# Nanobody design against a co-chaperone DjlA N-terminal domain-containing protein

The target was a co-chaperone DjlA N-terminal domain-containing protein from unclassified Bacteroidota.

Target sequence: MNFKDYYTAIGRLVYAIAKADGSIQTEESAKIFHFVISQIVNLEKDSGGTGKNALEAFNTEREFHRLKKMNATVQEAYNGFVDFLDKNKQHFDGKMKKTCLDIMEKVAMAYNGVEDPEKAIIDKVKEKINSI

Starting nanobody, numbered sequentially along the chain: QVQLQESGGGLVQPGGSLRLSCSASGSGIVVAFYGWYRQALGKQRELVANIAISGYAEYIDSVKGRFTISRDNAKNMVYLQMNSLKPEDTAVYFCNAFVLFLGRGGRAEEYWGQGTQVTVSS

This is the structural model for those sequences.
Amino acid sequence: MNFKDYYTAIGRLVYAIAKADGSIQTEESAKIFHFVISQIVNLEKDSGGTGKNALEAFNTEREFHRLKKMNATVQEAYNGFVDFLDKNKQHFDGKMKKTCLDIMEKVAMAYNGVEDPEKAIIDKVKEKINSI
Amino acid sequence: QVQLQESGGGLVQPGGSLRLSCSASGSGIVVAFYGWYRQALGKQRELVANIAISGYAEYIDSVKGRFTISRDNAKNMVYLQMNSLKPEDTAVYFCNAFVLFLGRGGRAEEYWGQGTQVTVSS
């Protein structure tokens, strides 16, 4: 599996949650990407890597901003994430599943006070990740 | 250890321009994001602009069209070009960097500069 494509798909996931919450503010985006990059560095650290694949983590931020510039819908971003999961399920290991779930939880917590739209997407993503 | 050093602040008349610079020192680092923050007297520090390693930049609404953030990755430098300055832009401006340490299992840490004063006054 290509880490560029995995991190790009995480950008779609982050966008879907942020868009479901409502407007996406610059300071909130900055905090989210500080956290996302930290999680990716931790994933490489836990796999015994040197962090070299962490440079591909900028594809998460790139994809998020691409979707924001296009004013993509929650459904479009979610579908793009699910398409990645479906195409890569044989290579999507437990560490990658956990990383996606951890990022999703932290992004949702950053938008804490708007529950219903985010919860629907979170539940759909959890169900999909657990089915594969 | 990473140190951030700002420069380029000063006193300027309304409508004037200033260019802030910040250098990041350290070996074996990749700066994932630079940010410029400002803090006016008696107020909380606020984000002004942020720029990713890709060059993608975002701004708060009050400075869009007037300020431009840019970075030179080879030199580990970030800049803030401030045009059409207003008295409301008067503040201490802080450089911020979110740094990746590649090697020895990698980690990410946030660093702040000491700040540089920008004063916009007649």
């Amino acid at each position: 599996m290509n880490f560029k494509d995995y991190y790009t798909a995480i950008g779609r996931l982050v966008y879907a949650i942020a868009k479901a919450d409502g407007s996406i503010q610059t300071e909130e985006s900055a905090k989210i990407f500080h956290f996302v990059i930290s999680q990716i560095v931790n994933l490489e650290k836990d796999s015994g890597g040197t962090g070299k694949n962490a440079l591909e983590a900028f594809n998460t931020e790139r994809e998020f901003h691409r979707l924001k510039k296009m004013n993509a819908t929650v459904q479009e971003a979610y579908n793009g994430f699910v398409d990645f999961l479906d195409k890569n399920k044989q290579h999507f290991d437990g560490k990658m599943k956990k990383t996606c779930l951890d990022i999703m939880e932290k992004v949702a917590m950053a938008y804490n006070g708007v529950e219903d739209p985010e919860k629907a997407i979170i539940d759909k993503v959890k169900e999909k990740i657990n089915s594969i | 250890q990473v140190q951030l050093q700002e420069s380029g602040g000063g006193l300027v008349q309304p409508g004037g321009s200033l260019r802030l610079s910040c250098s990041a020192s350290g070996s074996g680092i990749v700066v994932a994001f630079y940010g410029w923050y400002r803090q006016a007297l008696g107020k909380q520090r606020e984000l002004v602009a942020n720029i990713a390693i890709s060059g993608y930049a975002e701004y708060i609404d009050s400075v869009k069209g007037r300020f431009t953030i840019s970075r030179d990755n080879a030199k580990n430098m970030v800049y803030l070009q401030m045009n059409s300055l207003k008295p409301e832009d008067t503040a201490v401006y802080f450089c911020n960097a979110f740094v990746l340490f590649l090697g020895r299992g990698g980690r990410a840490e946030e660093y702040w500069g000491q700040g540089t004063q920008v004063t916009v006054s007649s």

All structures and binding outcomes here were predicted by computation, and none was measured in the laboratory.

1. The first mutant combined G103Q and G105E in the binder's CDR3. Gly103 had formed a backbone-to-backbone hydrogen bond with target Thr50, while Gly105 had grazed target Lys45 and Gly49. Predicted affinity fell relative to the starting design, which remained the incumbent. The mutant could not be placed reliably on the target. Glycine permits backbone shapes that other residues resist, so either edit may have distorted the loop.

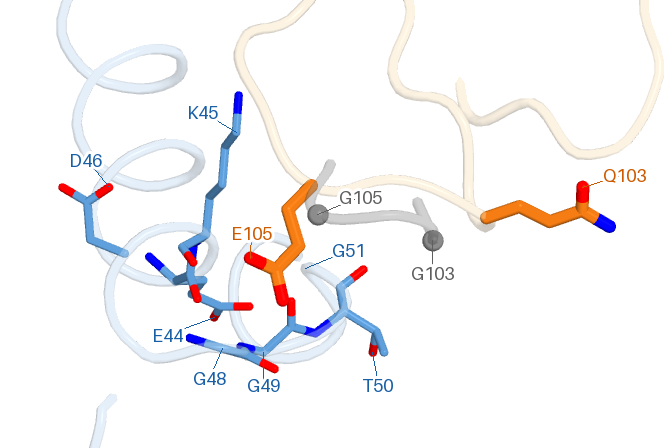
G103Q and G105E laid onto the incumbent's pose near target Lys45, Gly49 and Thr50, with old side chains gray, new ones orange and target residues blue. Throughout, dashed lines are the polar contacts of just the one model drawn; a bond that most other predictions lack is treated as absent in the text.

2. Y56L changed a CDR2 tyrosine that had rested against target His65. Predicted affinity was essentially unchanged, and the edit was not kept. Leu56 packed against both Glu61 and His65 of the target, suggesting that an aliphatic side chain could cover this patch of helix about as well as an aromatic ring.

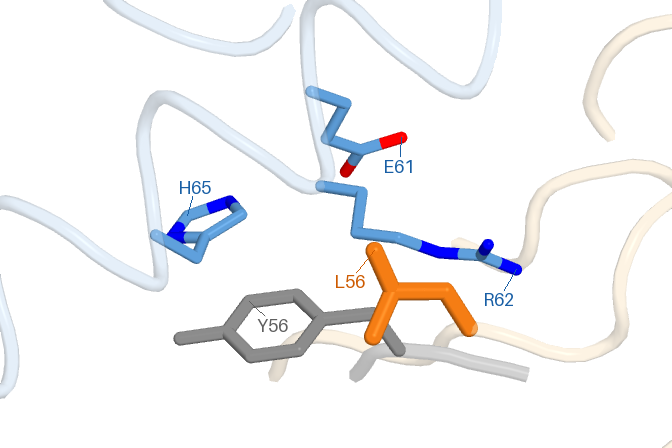
Y56L beside target Glu61, Arg62 and His65.

3. N50L in CDR2 was paired with G105D in CDR3. Asn50 had made marginal contact with target Ala30, as had Gly105 with target Lys45 and Gly49. The calculation disfavored the pair. With no dependable binding geometry, the cause stayed open, although an acidic residue at position 105 had again brought no evident benefit from the nearby target lysine.

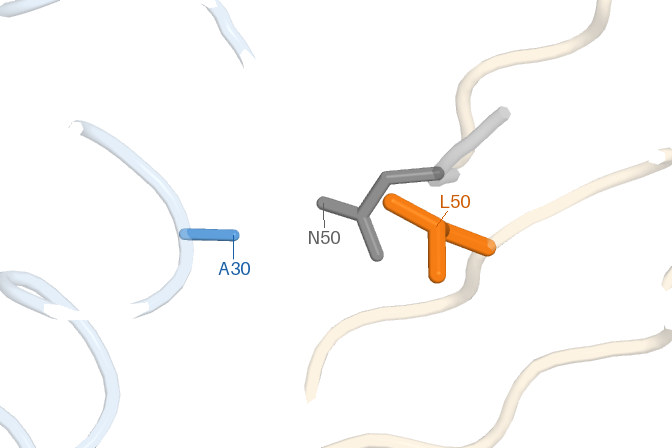
N50L beside target Ala30.

4. N96T altered the base of CDR3, where Asn96 had only brushed target His34. Predicted affinity fell, and the placement of the binder became uncertain. So slight a contact did not explain the loss. The branched threonine may have changed how the loop was supported.

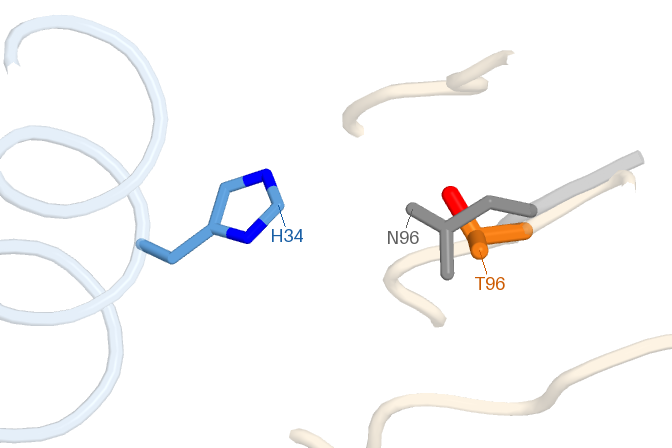
N96T beside target His34.

5. The next mutant carried F98S and G105E, both in CDR3. Phe98 had packed against His34 and Ile37 on a target helix, and Gly105 had lain at the edge of target Lys45 and Gly49. This combination was disfavored by the calculation and gave no trustworthy pose. A small, polar serine probably could not cover the surface that the ring had buried, but the glutamate may also have contributed.

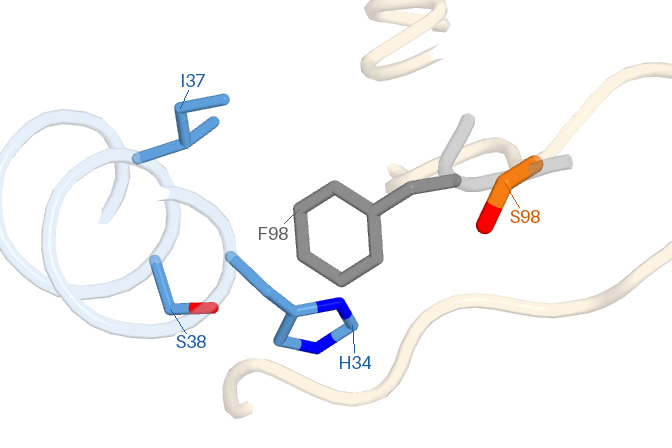
F98S beside target His34, Ile37 and Ser38.

6. G105P changed only the CDR3 glycine that had skimmed target Lys45 and Gly49. Predicted affinity dropped, leaving the starting design in place. No reliable complex emerged. Proline restricts the backbone, and mutants bearing glutamate or aspartate here had also lost, so the position may have needed glycine's flexibility or small size.

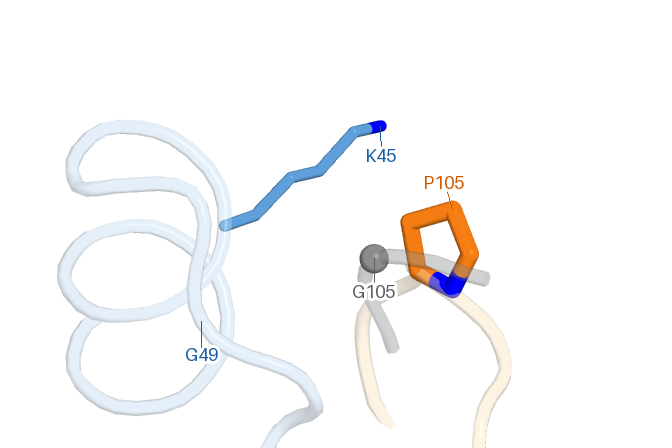
G105P laid onto the incumbent's pose near target Lys45 and Gly49.

7. G106L replaced the neighboring CDR3 glycine, which had scarcely reached target Val41 and Lys45. Predicted affinity rose sharply, and this mutant became the incumbent. Leu106 packed against Val41, Glu44 and Lys45 on the target helix and Thr50 and Gly51 in the adjoining loop. It probably filled a hollow that glycine had left empty. Glutamate and lysine have hydrocarbon stems beneath their charged tips, so they can help enclose a nonpolar side chain.

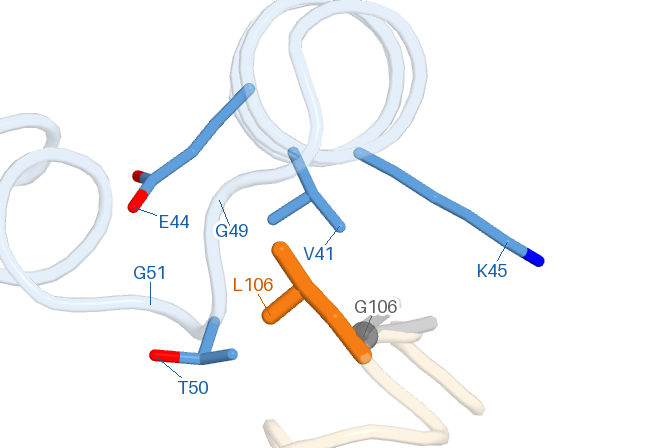
G106L with target Val41, Glu44, Lys45, Thr50 and Gly51.

8. A32F in CDR1 came with A57T in CDR2. Binder Ala32 had packed against target Phe58, whereas binder Ala57 had made no lasting contact. The calculation favored the mutant, and both edits joined G106L in the incumbent. Phe32 reached target Ile37 as well as Phe58, while Thr57 still had no steady partner. Elsewhere, binder Ser54 gained a hydrogen bond to target Glu61, binder Leu100 met target Val41, and binder Phe33 recovered its packing on target Ile37. Extra hydrophobic burial by the new ring was a plausible cause, though neither edit was tested alone.

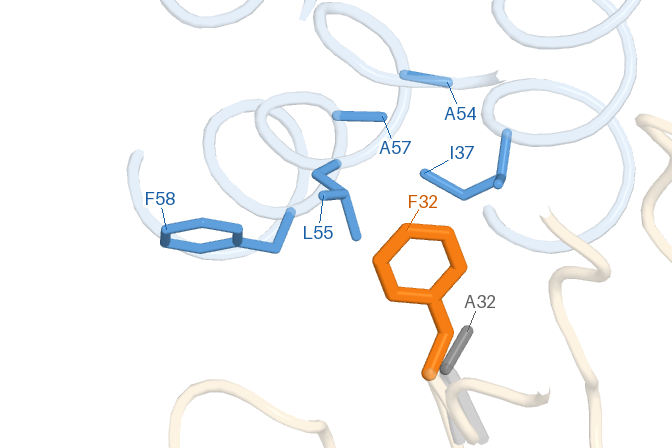
A32F with target Ile37, Ala54, Leu55, Ala57 and Phe58.

9. F98K and L102H changed two hydrophobic CDR3 residues. Phe98 had lain against target His34 and Ile37, and Leu102 against target Gly51 and Leu55. Predicted affinity fell steeply, and no convincing arrangement of the complex was found. Charged or polar groups are costly to bury against nonpolar surfaces, which could explain the loss at either position.

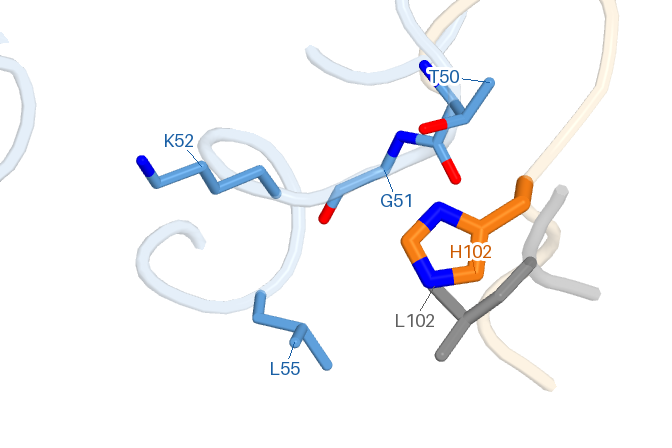
L102H laid onto the incumbent's pose near target Thr50, Gly51, Lys52 and Leu55.

10. F33N in CDR1 was combined with L106G in CDR3. Binder Phe33 had packed against target Phe33, His34, Ile37 and Glu61, and Leu106 had occupied the site between target Val41 and the Thr50 loop. The calculation strongly disfavored this mutant. Asn33 hydrogen-bonded to target Glu61 but lacked the ring's packing, and Gly106 made only glancing contacts. Binder Ser54 also lost its bond to target Glu61, and binder Leu102 its packing on target Gly51. Undoing the gain of mutant 7 probably explained part of the fall, leaving the cost of F33N uncertain.

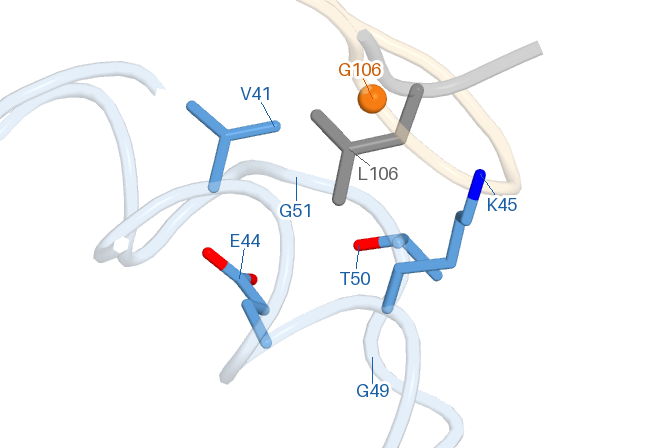
L106G with target Val41, Glu44, Lys45, Thr50 and Gly51.

11. Y34F in CDR1 accompanied a repeat of Y56L in CDR2. Tyr34 had no persistent target contact, and Tyr56 had leaned on target His65. Predicted affinity rose, and both edits passed into the incumbent. Phe34 still lacked a steady contact, while Leu56 packed against target Glu61 and His65. Binder Leu47 gained a backbone hydrogen bond to target Glu27, and binder Glu58 regained its bond to target His65. Binder Ser54 traded its bond to target Glu61 for packing on target Phe58. Since Y56L alone had been neutral, removing the hydroxyl at position 34 may have helped the binder settle. The background had changed since mutant 2, however, so the credit could not be assigned.

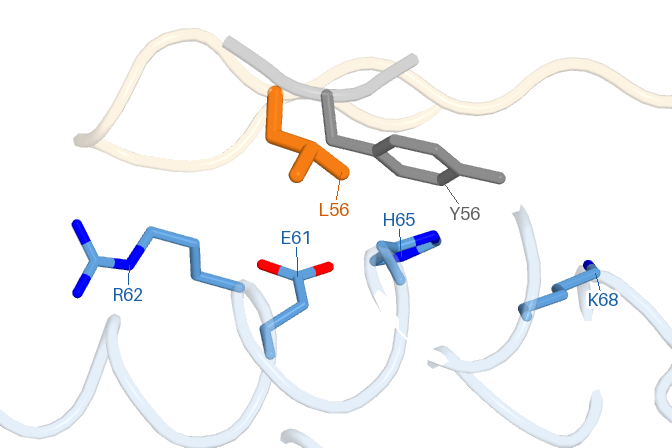
Y56L with target Glu61, Arg62, His65 and Lys68.

12. F32Y and F33L altered adjacent CDR1 rings. In the incumbent, Phe32 had contacted target Ile37, Leu55, Ala57 and Phe58, and binder Phe33 had contacted target Phe33, His34, Ile37 and Glu61. A large fall in predicted affinity followed. Tyr32 kept its neighbors except target Leu55, but Leu33 packed only against target Ala30. Hydrogen bonds from binder Leu47 to target Glu27 and binder Glu110 to target His34 disappeared, as did packing of binder Ala108 on target Val41. The contacts suggested that leucine was a poor substitute for the ring, though a hydroxyl in the nonpolar site around position 32 could also have been costly.

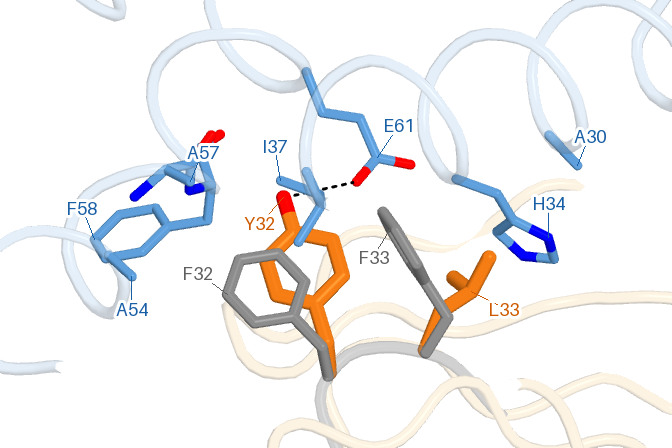
F32Y and F33L with target Ala30, His34, Ile37, Ala57, Phe58 and Glu61.

13. F98T and L100K were made together in CDR3, where Phe98 had covered target His34 and Ile37 and Leu100 had touched target Val41. The mutant was heavily disfavored by the calculation, and its position on the target was unresolved. Both edits probably removed useful hydrophobic packing along the helix. Serine, lysine and threonine at position 98 had now all appeared in losing mutants, each with a second edit.

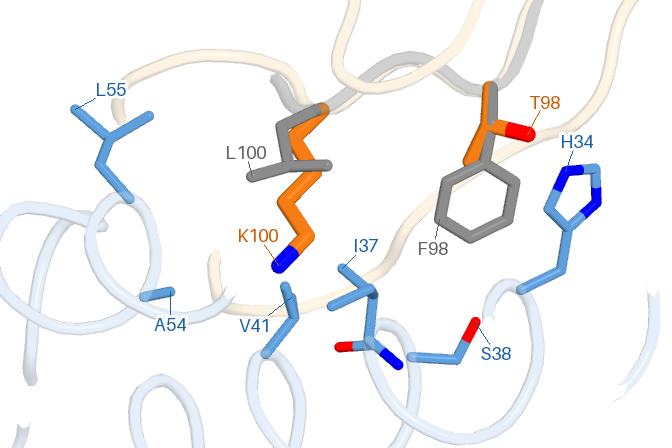
F98T and L100K laid onto the incumbent's pose near target His34, Ile37, Val41 and Leu55.

14. G103K replaced the CDR3 glycine whose backbone had bonded to that of target Thr50. Predicted affinity declined. Lys103 held no stable contact, binder Leu106 lost its packing on target Thr50, and binder Leu47 lost its backbone bond to target Glu27. Consistent with mutant 1, glycine seemed to allow the turn that brought the two backbones together.

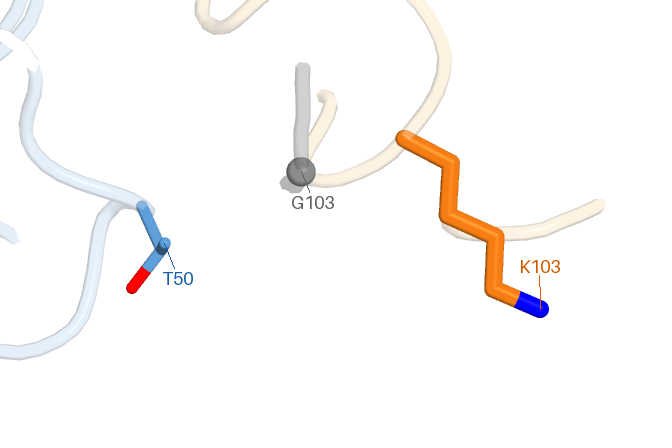
G103K beside target Thr50.

15. F32N in CDR1 was paired with R107F in CDR3. Phe32 had sat among target Ile37, Leu55, Ala57 and Phe58, while Arg107 had just grazed target Val41. Predicted affinity fell far below the incumbent's. Asn32 only brushed target Ile37, and Phe107 engaged target Val41 no more than arginine had. Binder Leu56 and Leu100 lost their packing on target His65 and Val41, respectively, and binder Gly103 lost its bond to target Thr50. Removing the ring at position 32 may have loosened the whole interface, although R107F could have disturbed CDR3.

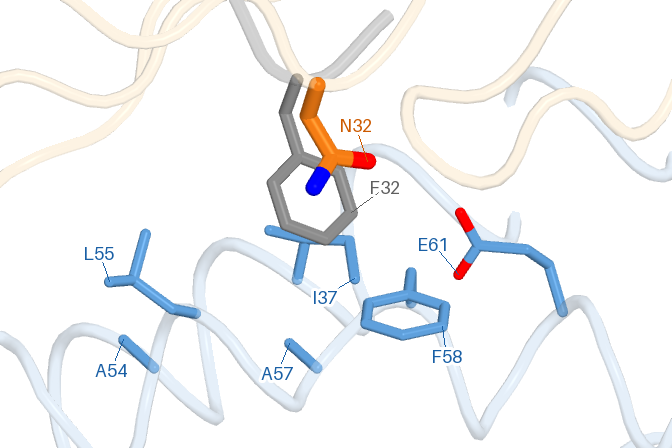
F32N with target Ile37, Leu55, Ala57 and Phe58.

16. F32L and F33Y changed the CDR1 pair that had shared target Ile37, with Phe32 extending to target Leu55, Ala57 and Phe58, and binder Phe33 to target Phe33, His34 and Glu61. The calculation disfavored the mutant by a wide margin. Leu32 retained only target Ile37. Tyr33 packed against target Ile37 and Glu61 and hydrogen-bonded to the latter, while binder Leu100 gained packing on target Ala54 and Leu55. These additions apparently did not repay the broad packing of the two phenylalanines.

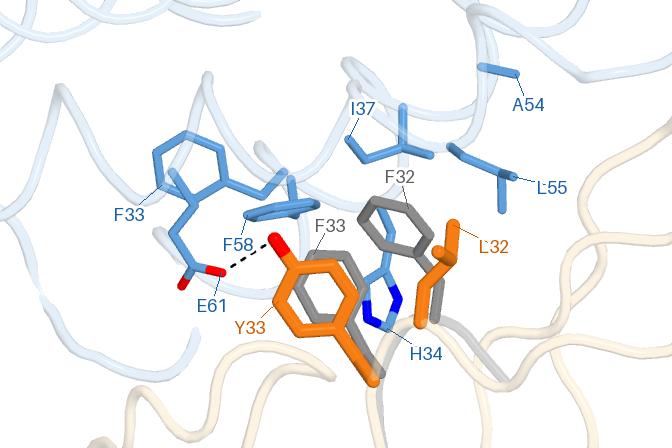
F32L and F33Y with target Phe33, His34, Ile37, Leu55, Phe58 and Glu61.

The best design overall was mutant 11, carrying A32F, Y34F, Y56L, A57T and G106L. Its predicted affinity was far above that of the starting design, and its interface was modelled with confidence.

Final sequence: QVQLQESGGGLVQPGGSLRLSCSASGSGIVVFFFGWYRQALGKQRELVANIAISGLTEYIDSVKGRFTISRDNAKNMVYLQMNSLKPEDTAVYFCNAFVLFLGRGLRAEEYWGQGTQVTVSS

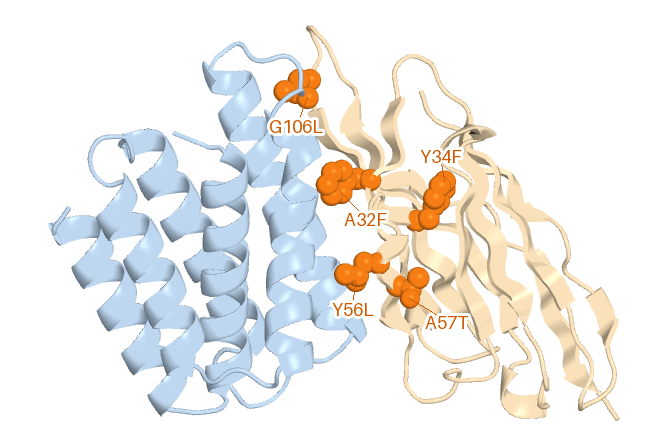
The whole final complex, with the target pale blue, the binder pale orange and side chains that differ from the start shown as orange spheres.

The predictions favored broad hydrophobic coverage of the target's helical surface around Ile37, Val41, Leu55 and Phe58. The clearest gain came from leucine at binder position 106, lodged between target Val41 and the Thr50 loop. The favored binder also had phenylalanines at 32, 33 and 98 surrounding target Ile37, and leucines at 100 and 102, although the evidence for these came from paired edits. Binder position 56 accepted tyrosine or leucine against target His65, while binder Phe34 and Thr57 were carried along without steady target contacts.

Polar contacts flanked this core. Binder Gly103 bonded to the backbone of target Thr50, binder Leu47 to target Glu27, and binder Glu110 to target His34. Binder Glu58 made a hydrogen bond with target His65 and a salt bridge with target Lys68. Of these binder positions, only 103 was edited.

The calculation favored keeping the binder's Gly103, Gly105 and Asn96, even though the last two hardly met the target. It argued against polar or charged replacements in the hydrophobic core, and against exchanging the Phe32 and Phe33 pair for leucine and tyrosine in either order. Mutants that gained a hydrogen bond to target Glu61 while giving up aromatic packing were strongly disfavored.